Side-chain swaps in a nanobody against a Brevundimonas regulator

The target is a helix-turn-helix transcriptional regulator from Brevundimonas, or possibly one domain of it.

Target sequence: MSIVAFPEADPEAVRVGERLRLWRERRNVSLEDLARGARIAVARLRRVEAGRERLAPPEVEALGRRLGVPAWALGAPPPAT

Starting nanobody: QVQLVESGGGMVQPGGSLRLSCAASGFTVSDYFMSWVRRAPGKGPEWVSYIVEDEGYTDYADSVKGRFTISRDNAKNTLYLQMNSLKPEDTALYYCARYQASYDEPGEYIWGQGTQVTVSS

A model of the two together, with the target as the first chain:
């Protein structure tokens, strides 16, 4: 794991990206298949997974559905009760 | 028919421990993504921990990692949350939740009524 010297990085985006990679790997889904199923450009999803770009709430929900997990497993807040 | 009932909440001093229980009926807990969610006074809901169906992979919010442990007892069909080293900021109503993904719609959630945890000196 490399240390980045300039953490202009969005910590929340980094956490979401790490959780996205975790779940994609646990579900044995390729980045390409996941991007297609969620209707997100592959290059964009790659940047999201690297923690360099944020997802919109509908995209987090769509990714969660494809991975069989709730949006909060990817870092979104839980819905109101 | 499907029901979740939390218990084990109470008042405790900082540094104390509590164990919450969530008794499930109408379904088998190991078949579902199960979680604990809390709502502090005046705040929105906050994810605490979850345990995945079948294999039982677990994860925790950064704020509770190392202090809280989620587990389940499949024989009793019950989910647990062991809370150690409690802090005043852990004060909240704690809910047990079942999640089920839905292919073409938002996922379905079943919630319990919650159990109150109060951490104060």
């Amino acid at each position: 794991m490399s240390i980045v010297a300039f953490p202009e990085a969005d910590p929340e985006a980094v956490r979401v990206g790490e959780r996205l990679r975790l779940w994609r790997e646990r579900r044995n889904v390729s980045l390409e298949d996941l991007a297609r199923g969620a209707r997100i450009a592959v290059a964009r999803l790659r940047r999201v997974e690297a923690g360099r770009e944020r997802l919109a709430p509908p995209e987090v929900e769509a990714l969660g559905r494809r991975l069989g997990v709730p949006a909060w497993a990817l870092g979104a807040p839980p819905p109101a009760t | 028919q499907v029901q979740l009932v939390e218990s084990g909440g109470g008042m405790v001093q900082p540094g104390g421990s509590l164990r919450l229980s969530c008794a499930a009926s109408g379904f088998t807990v190991s078949d579902y993504f199960m979680s604990w969610v809390r709502r502090a006074p005046g705040k929105g809901p906050e994810w605490v921990s979850y345990i995945v169906e079948d294999e039982g992979y677990t994860d925790y919010a950064d704020s509770v990692k190392g202090r809280f442990t989620i587990s389940r007892d499949n024989a009793k069909n019950t989910l647990y949350l062991q809370m150690n080293s409690l802090k005043p900021e852990d004060t909240a109503l704690y809910y047990c939740a079942r999640y089920q993904a839905s292919y073409d719609e938002p996922g379905e959630y079943i919630w319990g009524q919650g159990t109150q945890v109060t951490v104060s000196s």

The site combines an arginine-rich helix, bearing R19, W23, R26 and R27, with a largely nonpolar stretch running from G68 through P70 and W72 to P79. Numbering is sequential along each chain, not by an antibody scheme. All structures and binding effects are computed rather than measured, and may be mistaken. Each step modifies the best design so far, the incumbent.

1. Y99V replaces a CDR3 tyrosine that lies against target G68, V69 and P70 and hydrogen-bonds to the V69 backbone. According to the prediction, the variant binds worse than the incumbent, which stays. No reliable pose emerges, but valine is plausibly too short to cover this loop.

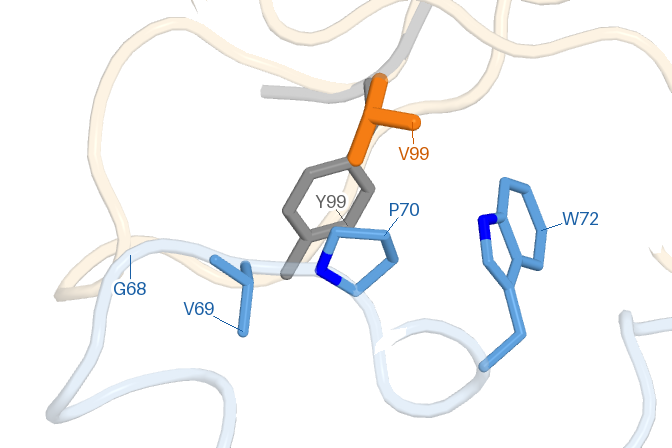
Y99V is laid onto the earlier pose beside target G68, V69 and P70, with the old side chain gray, the new orange and the target's residues blue. Only one of the repeated predictions is pictured each time, with dashes for its possible hydrogen bonds; a bond that most other predictions lack is treated as absent in the text.

2. V52A trims a CDR2 residue resting on target W23. With this swap, the binder's predicted hold tightens, and A52 is carried forward. Alanine still meets W23, while binder S35 gains a hydrogen bond to target W72 and binder D54 a salt bridge to target R27. Less bulk may let the surfaces settle closer.

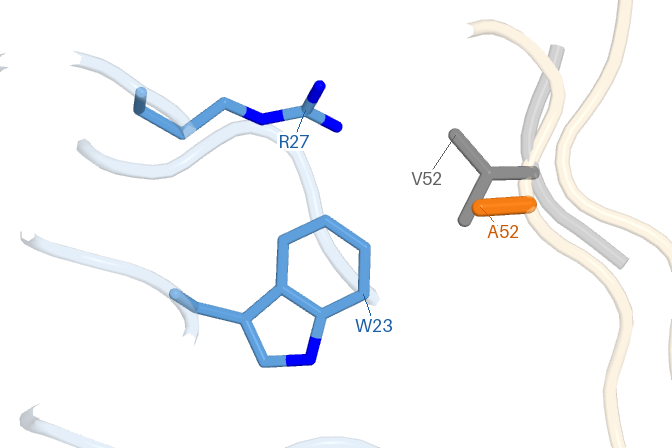
V52A is shown with target W23 and R27.

3. A101Y enlarges a CDR3 residue touching target G68. The target is expected to find this variant a looser partner, so A101 stays. Tyrosine keeps G68 and reaches target R65, hydrogen-bonding to its backbone, but the bond from binder S35 to target W72 disappears. The local gain may disturb the fit elsewhere.

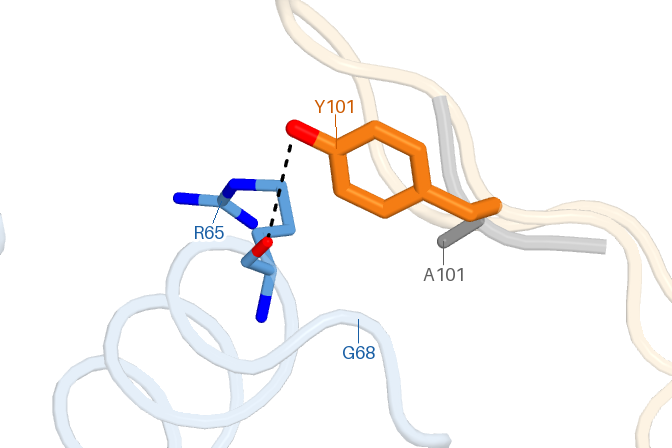
A101Y is shown with target R65 and G68.

4. F33V, S102Q and Y103E come together. In CDR1, F33 contacts target W23, V69, P70 and A73; in CDR3, S102 grazes target R65 and Y103 has no lasting partner. Predicted binding goes up, and all three swaps enter the incumbent. V33 keeps only P70, and the other two add no contacts. Binder A101 now meets R65 and the binder's G107 backbone bonds to target E61, although the D54 salt bridge is lost. The binder may have reseated, but no single swap can be credited.

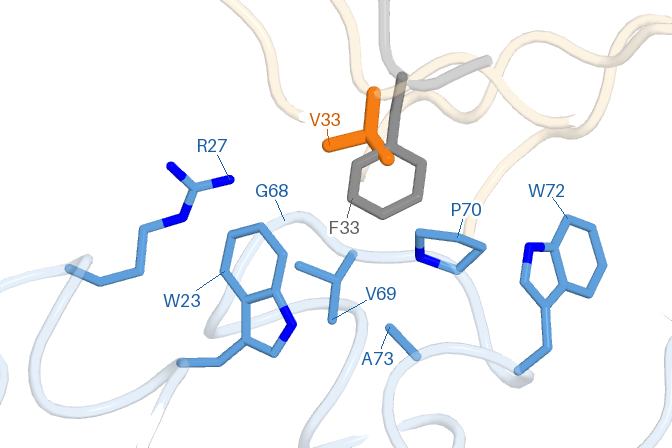
F33V is shown with target W23, V69, P70 and A73.

5. E53W, Y99V and Q102T alter, respectively, a CDR2 salt bridge to target R27, the ring on target G68 to P70, and a faint contact with target R65. In the model, the set appears to compromise binding severely and is discarded. No dependable pose is found; Y99V, already unfavorable alone, probably contributes.

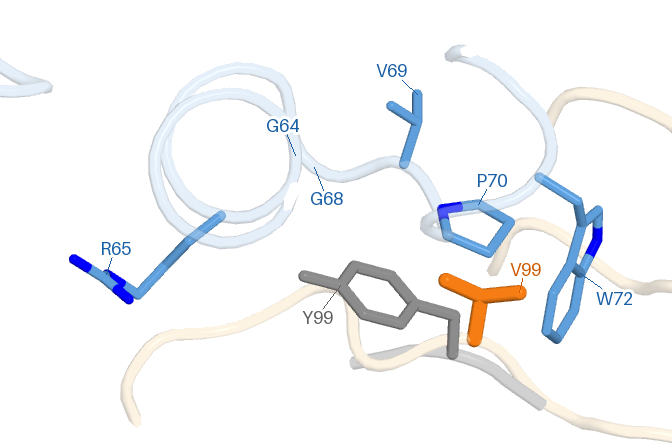
Y99V is laid onto the earlier pose near target G68, V69 and P70.

6. V33F and Q102S restore starting residues beside target P70 and R65, while Y109E replaces a CDR3 tyrosine that contacts target P70, W72 and P79 and bonds to the A71 backbone. According to the prediction, the variant binds far worse, and the incumbent stands. F33 regains its contacts and E109 hydrogen-bonds to W72, but binder S35 loses its bond to that tryptophan and V37 its packing. A charge may suit this nonpolar patch poorly.

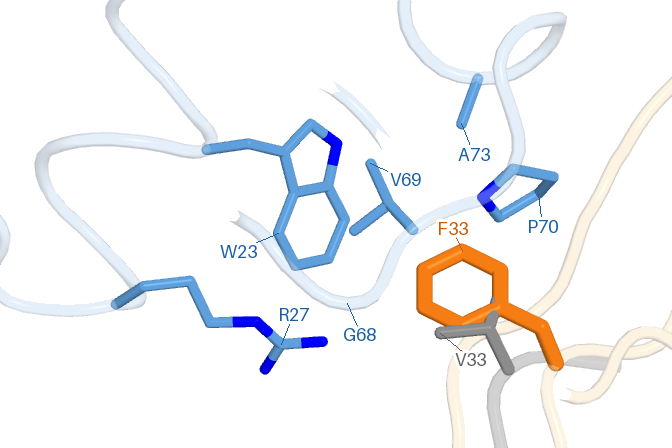
V33F is shown with target W23, V69, P70 and A73.

7. Y99R, D104P and Y109H change both CDR3 tyrosines on target P70 and an aspartate skimming target R65. With these swaps, the modelled hold loosens sharply, and none is kept. The pose is uncertain, so poorer nonpolar packing and a proline-constrained loop are only possible causes.

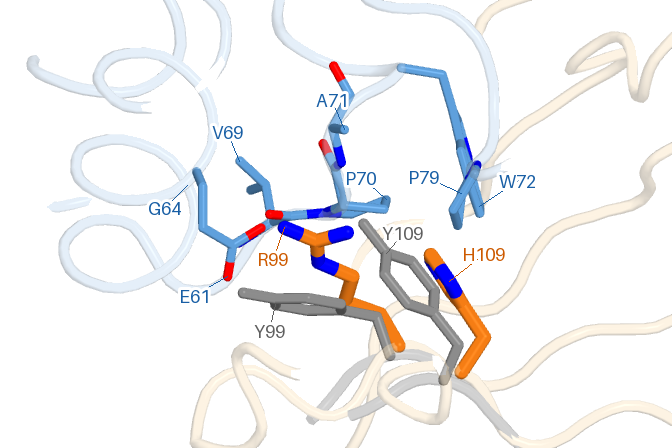
Y99R and Y109H are laid onto the earlier pose near target V69, P70, W72 and P79.

8. P106D replaces a CDR3 proline lightly touching target E61 and R65. The target is predicted to find this variant a looser partner, so proline remains. Aspartate forms a salt bridge with R65 but also approaches the like-charged E61. Repulsion, or lost loop rigidity, may outweigh the new pairing.

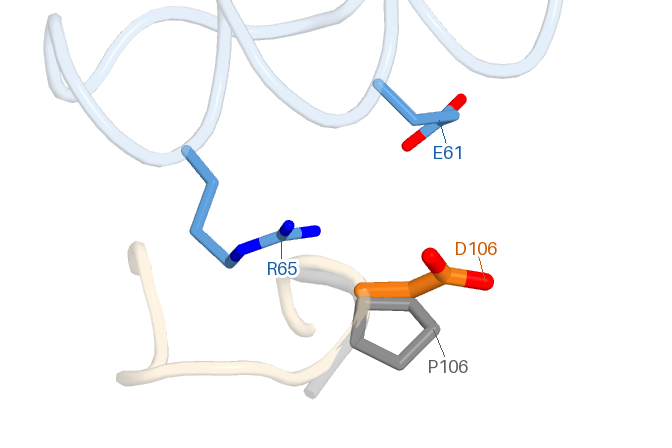
P106D is shown with target E61 and R65.

9. S35G, A52V and Q102G change the CDR1 serine bonded to target W72, the alanine on target W23 and the glutamine near target R65. Computed binding goes down steeply, leaving the incumbent in place. V52 still meets W23, but G35 scarcely reaches W72, and binder framework residues V37 and W111 lose it. A loosened pocket around W72 may compound the reversal of step 2.

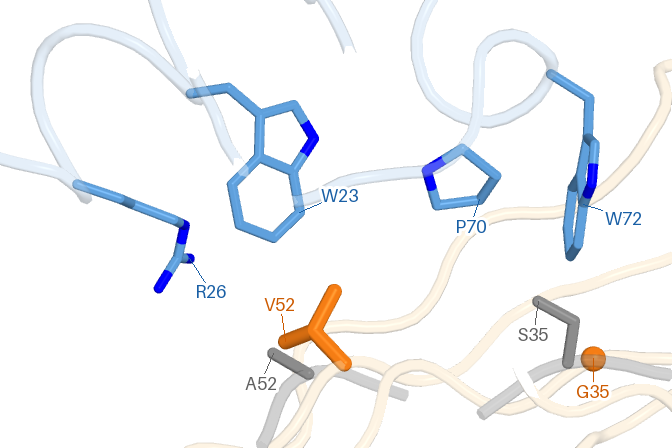
S35G and A52V are shown with target W23, R26 and W72.

10. Y109F removes only the hydroxyl from the tyrosine that contacts target P70, W72 and P79 and bonds to the A71 backbone. In the model, this appears to compromise binding severely, and Y109 stays. No trustworthy pose results, but a ring here may need that hydrogen bond to sit well.

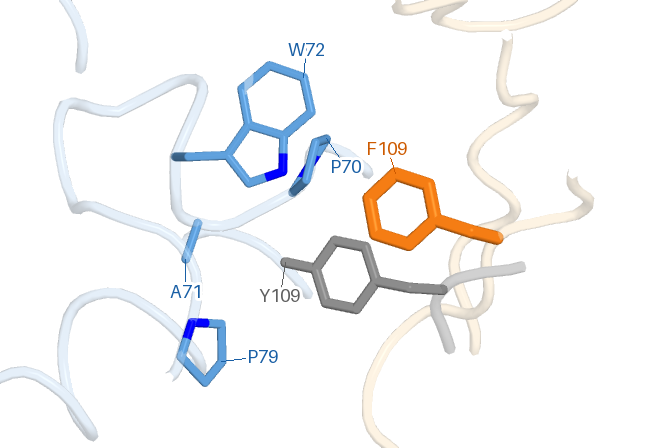
Y109F is shown with target P70, A71, W72 and P79.

11. Y50V, Y99D and P106S are combined. In CDR2, Y50 hydrogen-bonds to target W23 and touches A73; binder Y99 covers target G68 to P70, and binder P106 brushes target E61 and R65. According to the prediction, the variant binds far worse and is dropped. V50 and D99 retain only marginal contact, and S106 has no steady partner. Placing a charge against the nonpolar loop is a likely cost.

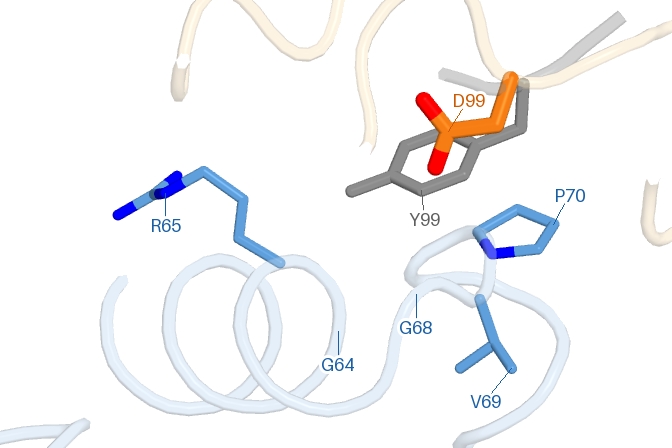
Y99D is shown with target G68, V69 and P70.

12. Y50I, A101W and Y109I replace the tyrosine on target W23 and A73, the alanine on target R65, and the tyrosine on target P70, A71, W72 and P79. With these swaps, the predicted hold tightens, giving a new incumbent. I50 lies against P70 and A73, W101 covers R65 and G68 and bonds to the R65 backbone, and I109 keeps W72 and P79. Branched aliphatic side chains may fit these surfaces well. W101's share is unclear, since tyrosine makes similar contacts in step 3 without benefit.

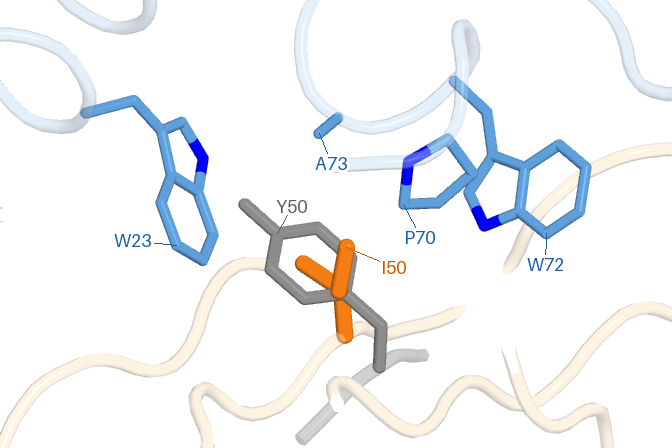
Y50I is shown with target W23, P70 and A73.

13. S35W, I50Y and Y99V change the serine bonded to target W72, the isoleucine on target P70 and A73, and the ring on target G68 to P70. The target is expected to find this variant a far looser partner, and the incumbent holds. Without a credible pose, crowding at W72 and loss of the Y99 ring remain conjectures.

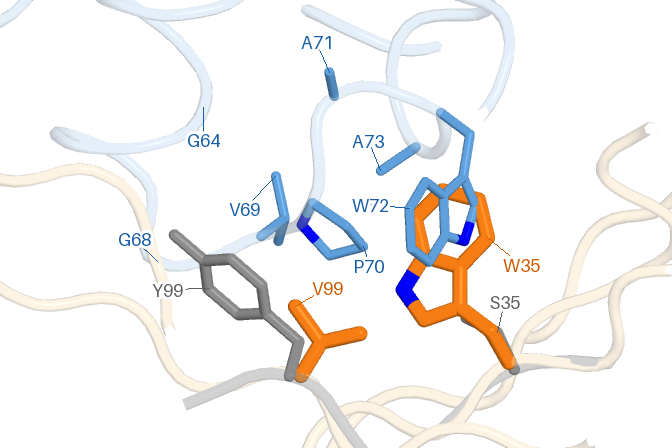
Y99V and S35W are laid onto the earlier pose near target V69, P70 and W72.

14. Y57R, Y99F and W101Y alter a CDR2 tyrosine on target L22, W23 and R26, and the two CDR3 rings spanning target R65 and G68 to P70. Predicted binding goes down markedly, so none is retained. R57 keeps only L22, F99 loses G68, and Y101 lacks the backbone bond to R65. Binder D54 also loses a salt bridge to target R26. Thinner packing and added positive charge beside the arginine-rich helix may both matter.

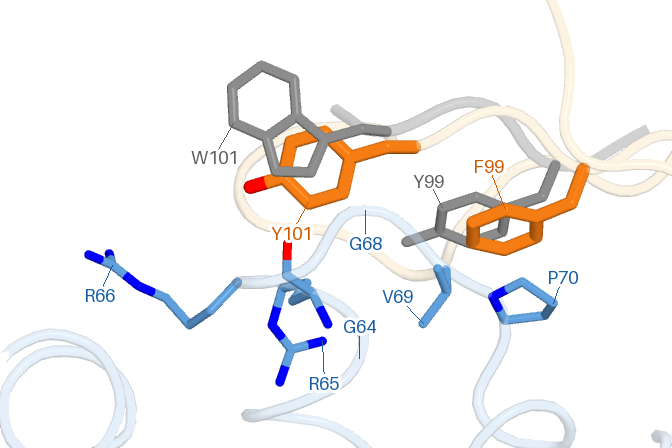
Y99F and W101Y are shown with target R65, G68, V69 and P70.

15. E53W, Y57W and D59E change CDR2 residues that, respectively, pair with target R27, rest on L22, W23 and R26, and pair with R19. In the model, the set appears to compromise binding severely and is rejected. The binder cannot be placed with confidence; two bulky indoles and one fewer acid may suit this helix poorly.

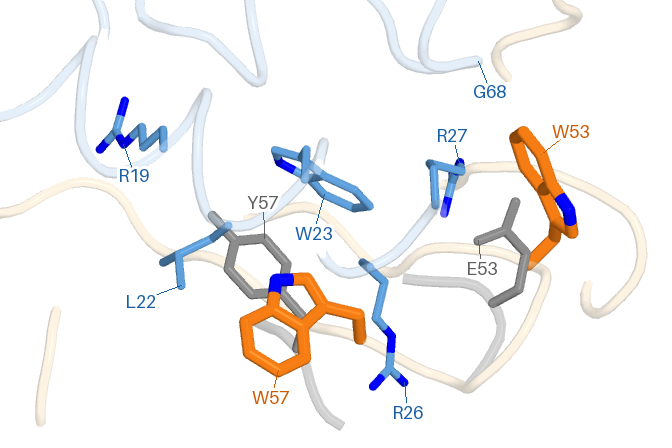
Y57W and E53W are laid onto the earlier pose near target L22, W23, R26 and R27.

16. I109Y restores tyrosine where isoleucine contacts target W72 and P79. According to the prediction, the variant binds far worse, so I109 stays. Tyrosine adds contact with target P70 but does not recover its bond to A71. This single swap supports isoleucine in this background and fits the inference from step 10 that an unanchored ring sits poorly here.

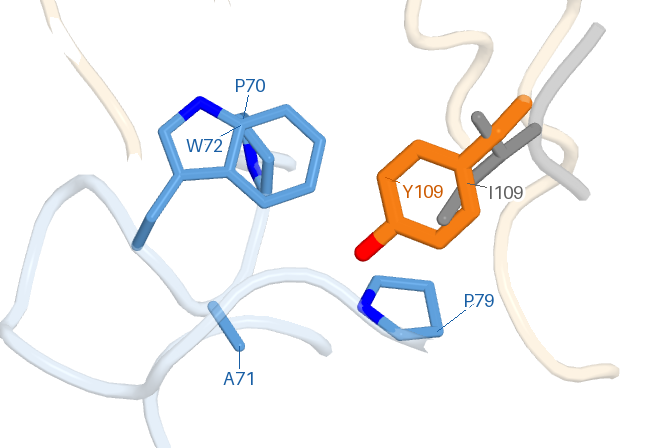
I109Y is shown with target P70, A71, W72 and P79.

The best design is that of step 12, carrying F33V, Y50I, V52A, A101W, S102Q, Y103E and Y109I. It is predicted to bind far better than the start, with moderate confidence in its modelled interface.

Final sequence: QVQLVESGGGMVQPGGSLRLSCAASGFTVSDYVMSWVRRAPGKGPEWVSIIAEDEGYTDYADSVKGRFTISRDNAKNTLYLQMNSLKPEDTALYYCARYQWQEDEPGEIIWGQGTQVTVSS

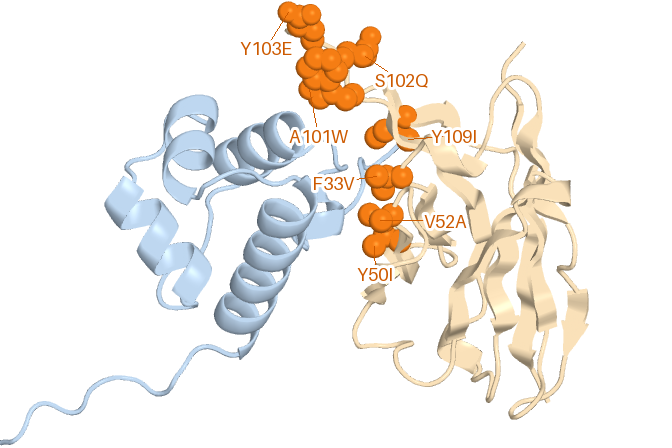
The final complex shows the target in pale blue, the binder in pale orange and the side chains that differ from the start as orange spheres.

Against this target, the predictions favor a nonpolar enclosure for target W72, built from binder V37, W47, I109 and W111, with a small hydrogen-bonding serine at 35. They favor tyrosine at binder position 99 over the target's G68 to P70 loop, since every variant replacing it fares worse. Facing the arginine-rich helix, they favor a small residue at 52, and the best design keeps Y57 on target W23 while binder E53, D54 and D59 pair with target R27, R26 and R19. Binder V33, I50, W101, Q102 and E103 are supported only in combination.

The predictions disfavor valine at 99, tyrosine at 101, aspartate at 106 and, at 109, a ring lacking its hydrogen bond. Combined swaps argue more tentatively against charges at 99 or 109 and tryptophan at 35, 53 or 57. An added contact alone does not ensure better predicted binding.